# Side-chain changes in a minibinder against a bacterial hemerythrin-like protein

The target was a bacterial hemerythrin-like domain-containing protein.

Target sequence: MALESELTALTNALRKLHLALIEHTRIAYERIYGLVAGPGELLQLLTQAPEFAWLHPLSELMAWVDELLDPKRDPRPQPEEAAVVRNELSRMLGITPDPAHPFAARYLPVLQDSPHAVMAHAAVREALRSLAAAMGAARSTE

Starting minibinder sequence: MSEEVEEIFEVARELLDDNPDAKKAFDEFYDAYLNSKDLTPEERRLYRKFLAYIFVLWKMYND

Folding the sequences together gives this model.
Amino acid sequence: MALESELTALTNALRKLHLALIEHTRIAYERIYGLVAGPGELLQLLTQAPEFAWLHPLSELMAWVDELLDPKRDPRPQPEEAAVVRNELSRMLGITPDPAHPFAARYLPVLQDSPHAVMAHAAVREALRSLAAAMGAARSTE
Amino acid sequence: MSEEVEEIFEVARELLDDNPDAKKAFDEFYDAYLNSKDLTPEERRLYRKFLAYIFVLWKMYND
């Protein structure tokens, strides 16, 4: 189904963005506090450190998209659910301007500083555009 | 999840050797989920967030 294919493409793009943002945040953290010893320490920082807390809303949204795509889930994802995902993510990433959005305020400066984040952002933006087209097609058949 | 995703998490599990408590927590979540233990919706959401972090660890420390 086209809607599920587009949500899958979106979650794949989001994993790359998540990686880029965590890399950026890790480097900034290390400049202040010293090198992170390894993956176990990074996991503790991701879950518990205030310096990484701004990322949590993206991590939560990603978990929700993956839940929508769970093969055992019934009913399958609906256009209304995809719309909620698309609308929130568009505000978070500054695609729909919302200067007061707390994630966007922290996120947009990263795009000025990280080529990896810029590339991942572009991929997410394209996945959101394709998702919107799939949402329109699904609503037309109802 | 695909078989490829399962392989990624098995490798990431080994990467957590530097933090035995995190590795043990990961093992408990992974076993409960894959062995059909009933998880609450909240636990399922937490597990999926944890898996997103494991993917990042794999990419950073295994690639």

All structures and outcomes described here were predicted by computation, and none was measured in an experiment.

## The binder's third helix

The first change made to the binder was V56A, and the predicted outcome for binding was essentially no change. Val56, in the binder's third helix, had rested against Leu19 and Ile22 of the target, whereas alanine only grazed these residues and His18. The two methyl groups removed apparently contributed little to this hydrophobic contact. The starting sequence remained the working design.

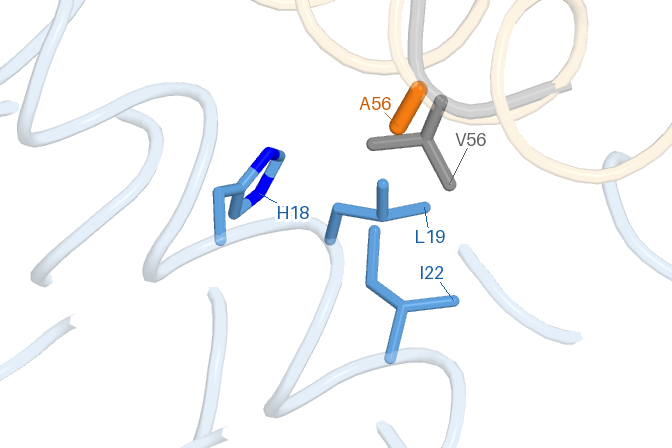
V56A beside target His18, Leu19 and Ile22, with the old side chain in gray, the new one in orange and target residues in blue. The close-ups each come from a single predicted structure, whose polar contacts are dashed; the text counts only contacts that most of the models share.

As for R45K/F55W, the binder ended up with better predicted binding. Arg45 had formed salt bridges with target Glu60 and Glu67 and touched Trp64, while lysine only brushed Glu60 and Ala63. Phe55 had contacted target Arg15, and the larger tryptophan ring reached Leu19 as well. Elsewhere, binder Arg44 and Arg48 gained salt bridges to target Glu67, and binder Met60 met target Arg26. Wider coverage by the indole was a plausible source of the gain, although neither change was tested alone here. Both were carried forward.

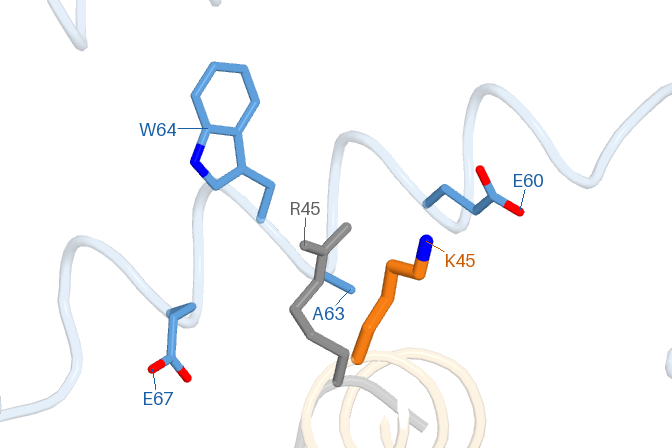
R45K with target Glu60, Ala63, Trp64 and Glu67.

## The binder's first loop and the hydrophobic patch

The N19D variant was judged neutral for predicted binding. Asn19, in the loop after the binder's first helix, had lain against target Gly40 and hydrogen-bonded to Gln44. Aspartate, which lacks the amide donor, made only glancing contact with Gly40 and Glu41. Binder Asp18 also lost its contact with target Gly38 and its hydrogen bond to the Gly40 backbone. A new salt bridge between binder Lys45 and target Glu60 may have compensated. The change was not kept.

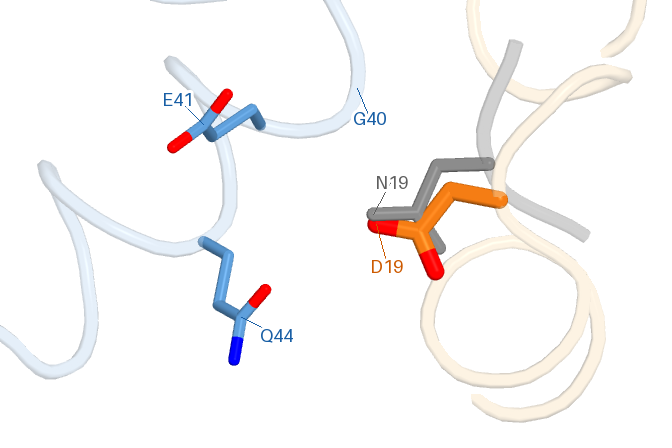
N19D with target Gly40, Glu41 and Gln44.

The L16N/F50D variant was predicted to bind far less tightly than the working design. Leu16 in the binder's first helix and Phe50 in its third had both leaned on target Leu43, and after their replacement the binder could not be placed reliably. An amide and a carboxylate are costly to strip of water and find no partner in a leucine side chain, which probably explained the loss. Their separate shares were unknown, and both were discarded.

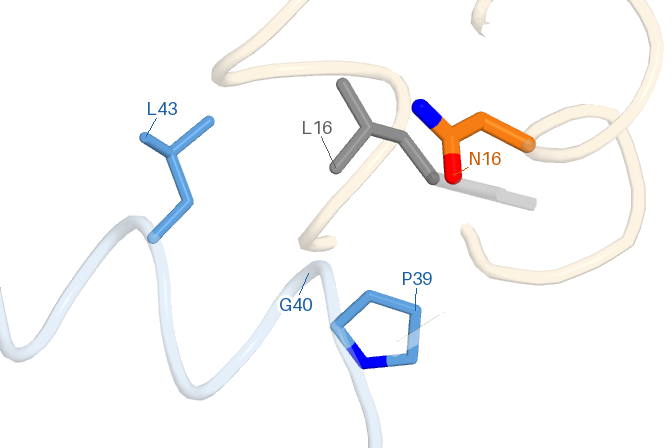
L16N, with the variant laid onto the earlier design's pose, near target Pro39, Gly40 and Leu43.

Relative to the working design, V56Q/L57F seemed to strongly disfavor formation of the modelled complex. Binder Val56 had contacted target His18, Leu19 and Ile22, and binder Leu57 had nestled among target Pro39, Leu42 and Leu43. The variant yielded no dependable binding geometry. Glutamine may have brought a polar group onto a largely nonpolar surface, phenylalanine may have been too bulky for the leucine's site, or both. Neither was retained.

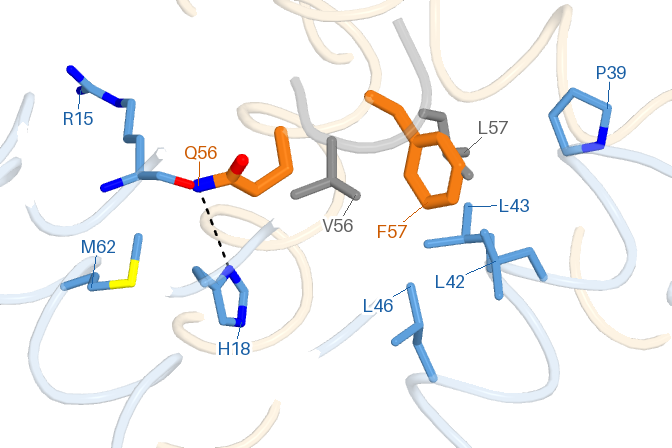
V56Q/L57F with target Arg15, His18, Pro39, Leu42, Leu43, Leu46 and Met62.

Checked in silico, D21K looked like an even trade. Asp21, in the binder's loop, had only skimmed target Gln44, and lysine found no lasting partner. The tolerance of a charge reversal suggested that this position mostly faced solvent. Aspartate stayed.

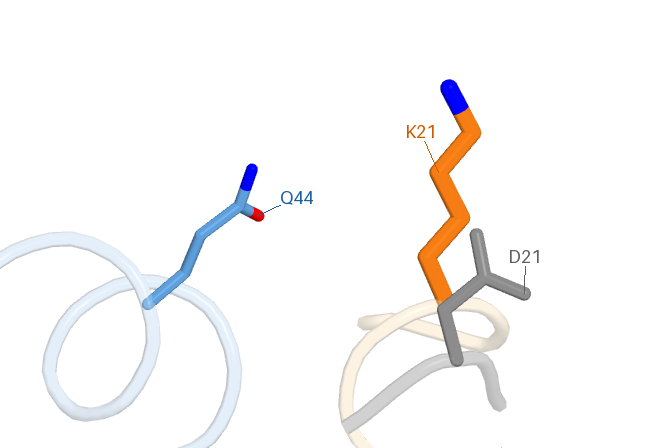
D21K near target Gln44.

The binder next received L16A/W55Y, and the outcome was a decline in predicted binding. Alanine at position 16 no longer reached target Leu43, while tyrosine at position 55 kept target Arg15 but gave up Leu19. Binder Asp18 and Asn19 also lost contacts with target Gly38 and Gly40, although binder Lys45 gained a salt bridge to target Glu60. Both changes reduced the nonpolar surface offered to the target, so either could have been responsible. The pair was rejected.

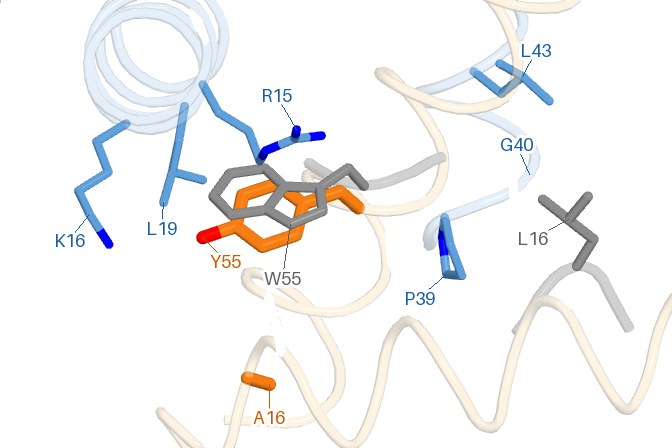
L16A/W55Y with target Arg15, Lys16, Leu19, Pro39, Gly40 and Leu43.

As for V56A, now tried next to Trp55, the binder was expected to bind about as well as before. Of valine's target partners, His18, Leu19 and Ile22, alanine held only Leu19, and binder Tyr61 lost touch with target Leu42. A smaller nonpolar side chain was thus tolerated in both backgrounds, but it offered no advantage and valine remained.

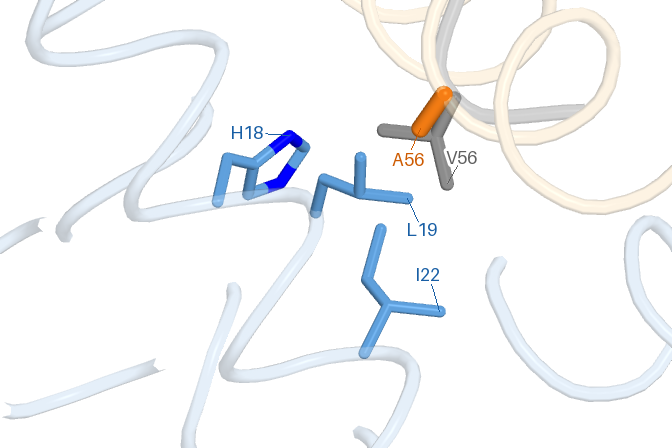
V56A in the Trp55 background, with target His18, Leu19 and Ile22.

## The polar margins of the interface

For the N19E variant, the computed verdict on binding was neutral. Glutamate lost the asparagine's hydrogen bond to target Gln44 and scarcely reached Gly40. Binder Asp18 again let go of target Gly38 and Gly40, and binder Ala22 also parted from Gly40. These loop contacts seemed to count for little at this stage, and the working design was left as it was.

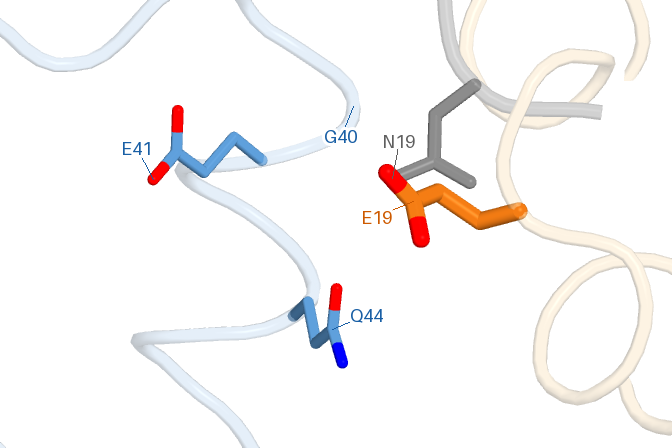
N19E with target Gly40, Glu41 and Gln44.

Taken alone, D21E was predicted to leave binding about as tight as in the working design. The longer side chain kept its negative charge and, like aspartate, made only marginal contact with target Gln44. This agreed with the indifference of binder position 21 to lysine, and the change was not adopted.

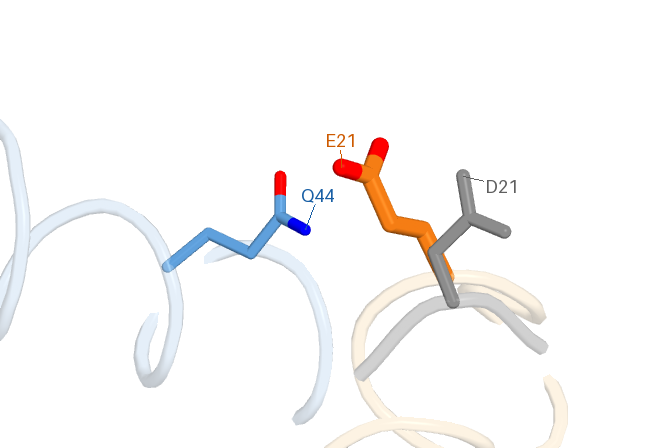
D21E near target Gln44.

Relative to the working design, R48G seemed to leave predicted complex formation unaffected. Arg48, in the binder's third helix, had stretched across target Ala63, Asp66 and Glu67, forming salt bridges with Glu67 and Asp70. Glycine retained only a faint contact with Ala63. The contacts did not explain why so much could be removed without penalty, though exposed salt bridges often yield little because water solvates the separated charges well. Arginine was retained.

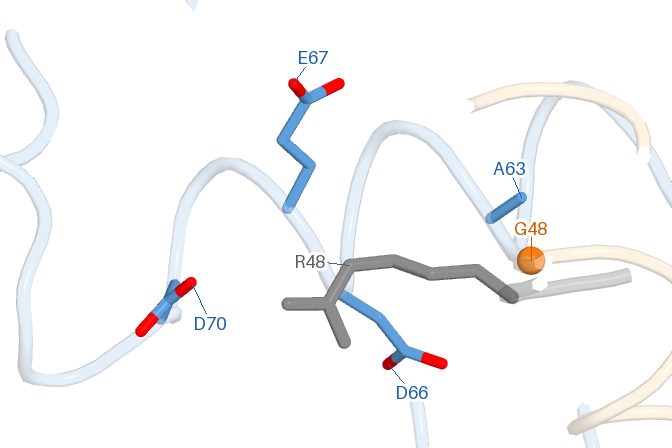
R48G with target Ala63, Asp66, Glu67 and Asp70.

## The target surface from Pro39 to Gln44

Examined in silico, A22S looked like an upgrade to the binder. Ala22, in the binder's second helix, had simply touched target Gly40. Serine kept that contact, hydrogen-bonded to the Gly40 backbone and reached Leu43, while binder Asp18 gained a hydrogen bond to the backbone of target Glu41. These target residues lay near the start of a helix, where some backbone groups lack helical partners, so a small hydroxyl-bearing side chain probably suited the site. Ser22 entered the working design.

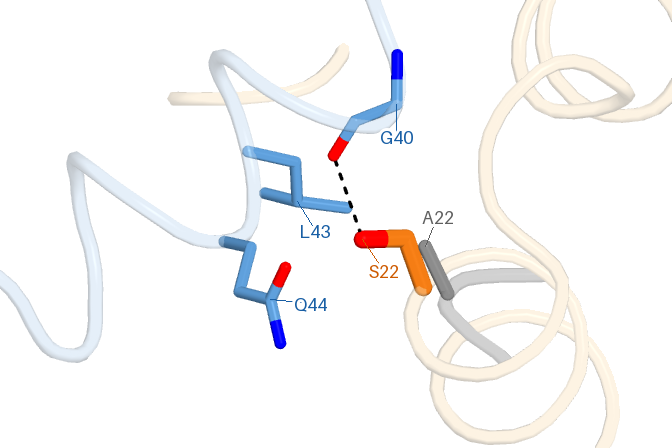
A22S with target Gly40, Leu43 and Gln44.

The N19D change was then made again, and the outcome for predicted binding was a decline. Aspartate kept neither of the asparagine's contacts with target Gly40 and Gln44. Binder Asp18 lost target Gly38 along with its hydrogen bonds to the Gly40 and Glu41 backbone. Because the same change had been neutral before Ser22 was introduced, the more extensively bonded loop may have had more to lose. Asparagine was kept.

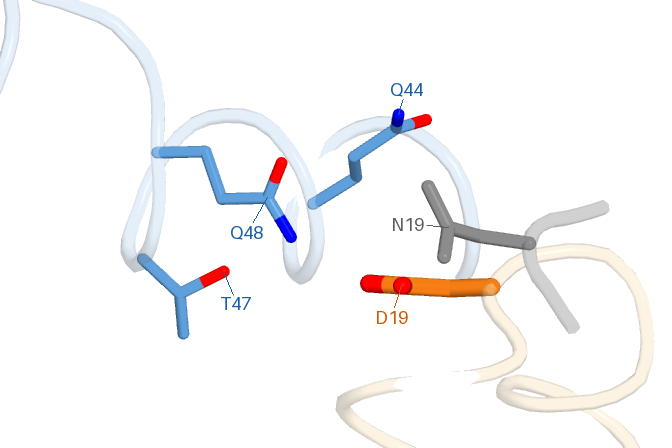
N19D, with the old binder laid onto the new pose, near target Gln44, Thr47 and Gln48.

As for L57N, the binder ended up with far worse predicted binding. Leu57 had filled the nonpolar site formed by target Pro39, Leu42 and Leu43, and with asparagine no trustworthy arrangement of the complex emerged. The two side chains are broadly similar in shape, so the result pointed to the cost of burying a polar amide. This variant, which was discarded, showed that binder position 57 was sensitive on its own.

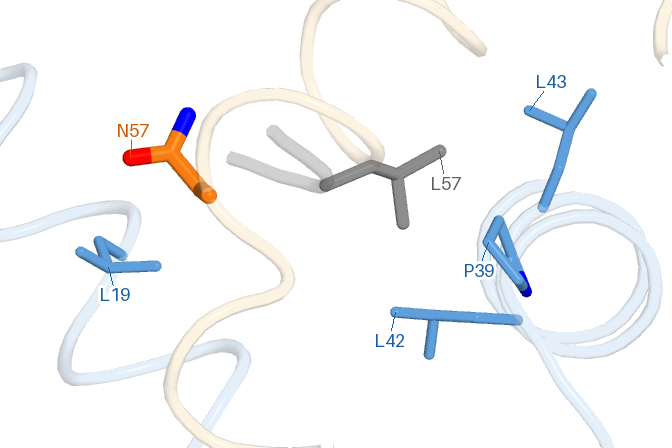
L57N with target Leu19, Pro39, Leu42 and Leu43.

The N19Q variant was judged destabilizing for the modelled complex. Glutamine preserved the amide and still touched target Gly40, but the hydrogen bond to Gln44 disappeared, as did the contacts of binder Asp18 with target Gly38, Gly40 and Glu41. With Ser22 present, the loop appeared to depend on the length of asparagine as well as its chemistry. The change was dropped.

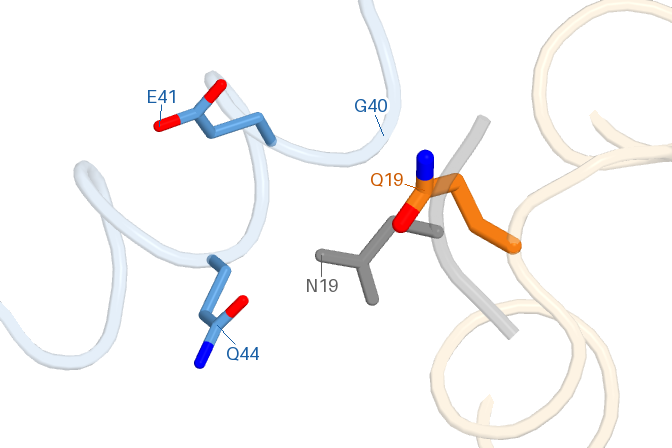
N19Q with target Gly40, Glu41 and Gln44.

## The binder's first helix and the target's acidic edge

On its own, E3K was expected to leave the binder holding the target about as tightly as the working design did. Neither glutamate nor lysine at this position, near the binder's amino terminus, made persistent contact with the target. The charge was presumably too remote to matter, and Glu3 stayed.

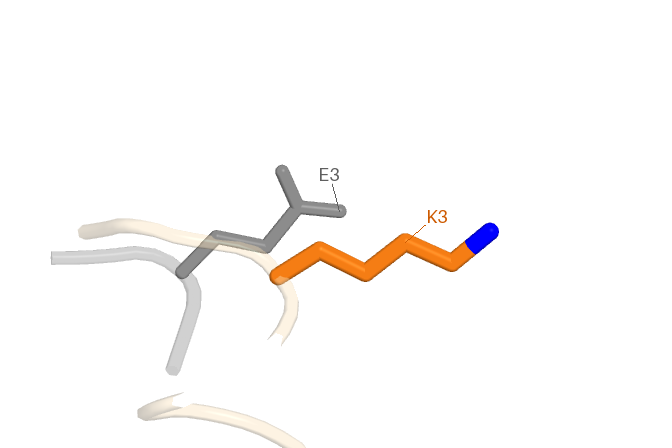
E3K, with no target residue close enough to be drawn.

Compared with the working design, R44P was predicted to disfavor complex formation severely. Binder Arg44 had lain against target Glu67 in a salt bridge, and proline made no stable contact. Binder Arg48 lost its own bridge to Glu67, and the distant binder Asp18 lost its bond to the target Glu41 backbone. Since removing the Arg48 salt bridges had been tolerated, lost charge pairing seemed an incomplete explanation. Proline, which lacks a backbone amide hydrogen, may also have distorted the third helix. It was not kept.

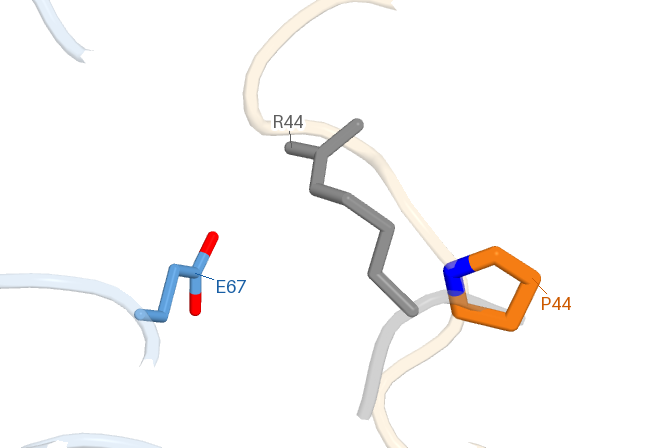
R44P near target Glu67.

Checked in silico, the reversion K45R looked like an improvement. In the working design, Lys45 had formed a salt bridge with target Glu60, whereas arginine only brushed Ala63 and Glu67, so the local contacts did not account for the gain. The binder's first helix, however, engaged differently. Its Phe9 met target Leu43 and Gln44, and its Arg13 hydrogen-bonded to the target Gly40 backbone. In exchange, binder Leu15 left target Pro39, and binder Asp18 left target Gly38 and Gly40. This rearrangement may have supplied the benefit, and Arg45 was carried forward.

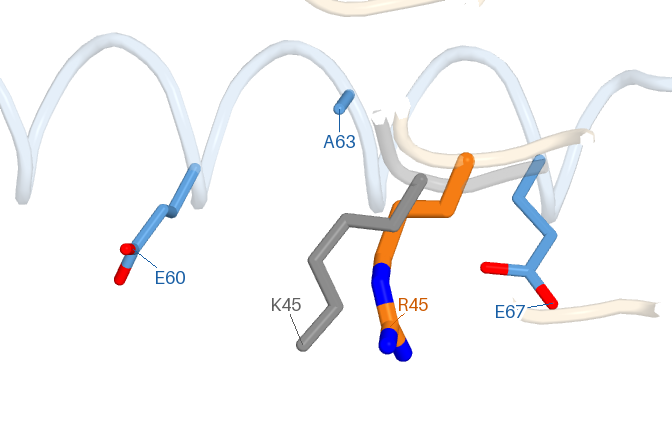
K45R with target Glu60, Ala63 and Glu67.

The change R13Q was made to the binder, and the predicted outcome was a decline in binding. Glutamine preserved the arginine's contact and backbone hydrogen bond with target Gly40, but not its hydrogen bond to Gln44. Binder Val56 also lost target His18, and binder Leu57 lost target Leu43. The long arginine side chain, with its several donors, may have steadied the interface by spanning Gly40 and Gln44. It was retained.

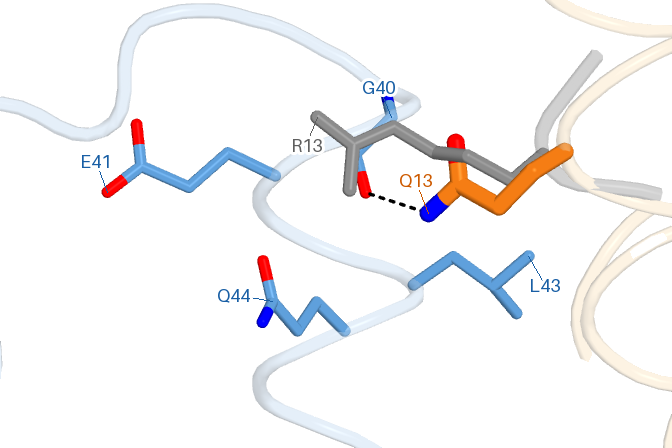
R13Q with target Gly40, Glu41, Leu43 and Gln44.

## The interface as a whole

The best design overall had this sequence: MSEEVEEIFEVARELLDDNPDSKKAFDEFYDAYLNSKDLTPEERRLYRKFLAYIWVLWKMYND

It differed from the start only by A22S/F55W, since position 45 had returned to arginine. It was predicted to bind far better than the starting design, and its interface was modelled with confidence.

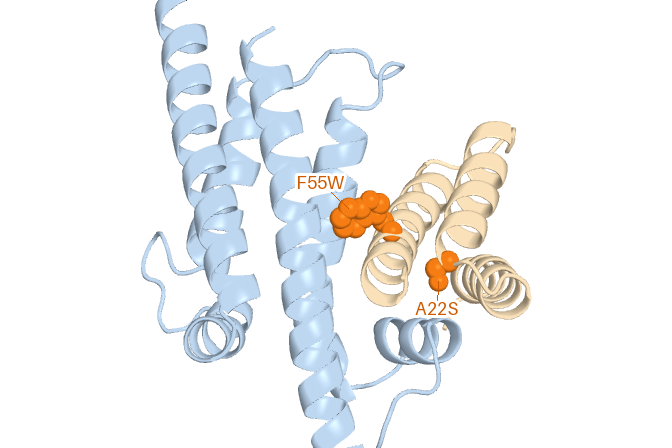
The whole final complex, with the target in pale blue, the binder in pale orange and the side chains that differ from the start as orange spheres.

The predictions favored a binder that covered the target's hydrophobic patch with nonpolar and aromatic side chains, mostly from the third helix. The clearest preference was for leucine at binder position 57, against target Pro39, Leu42 and Leu43. Binder Leu16 and Phe50 also converged on Leu43, although they were changed only in paired variants, and position 56 accepted valine or alanine. Tryptophan at binder position 55, against target Arg15, was probably helpful but was never tested alone, and its contact with Leu19 did not persist. Binder Tyr53, Lys59, Met60 and Tyr61 completed this face, and Lys49 paired with target Glu60, but none of these was varied.

Around target Gly40 and Gln44, the predictions favored hydrogen-bonding side chains of particular lengths: arginine at binder position 13, serine at 22 and, once serine was present, asparagine at 19. The latter two were not among the final design's direct contacts, so their roles may have shifted. Near the target's acidic edge, arginine was preferred to lysine at binder position 45, while the changes tried at 3, 21 and 48 made little difference. The predictions argued against polar side chains facing the hydrophobic patch, against shrinking binder positions 16 and 55 together, and against proline at position 44 in the helix that carried most of the interface.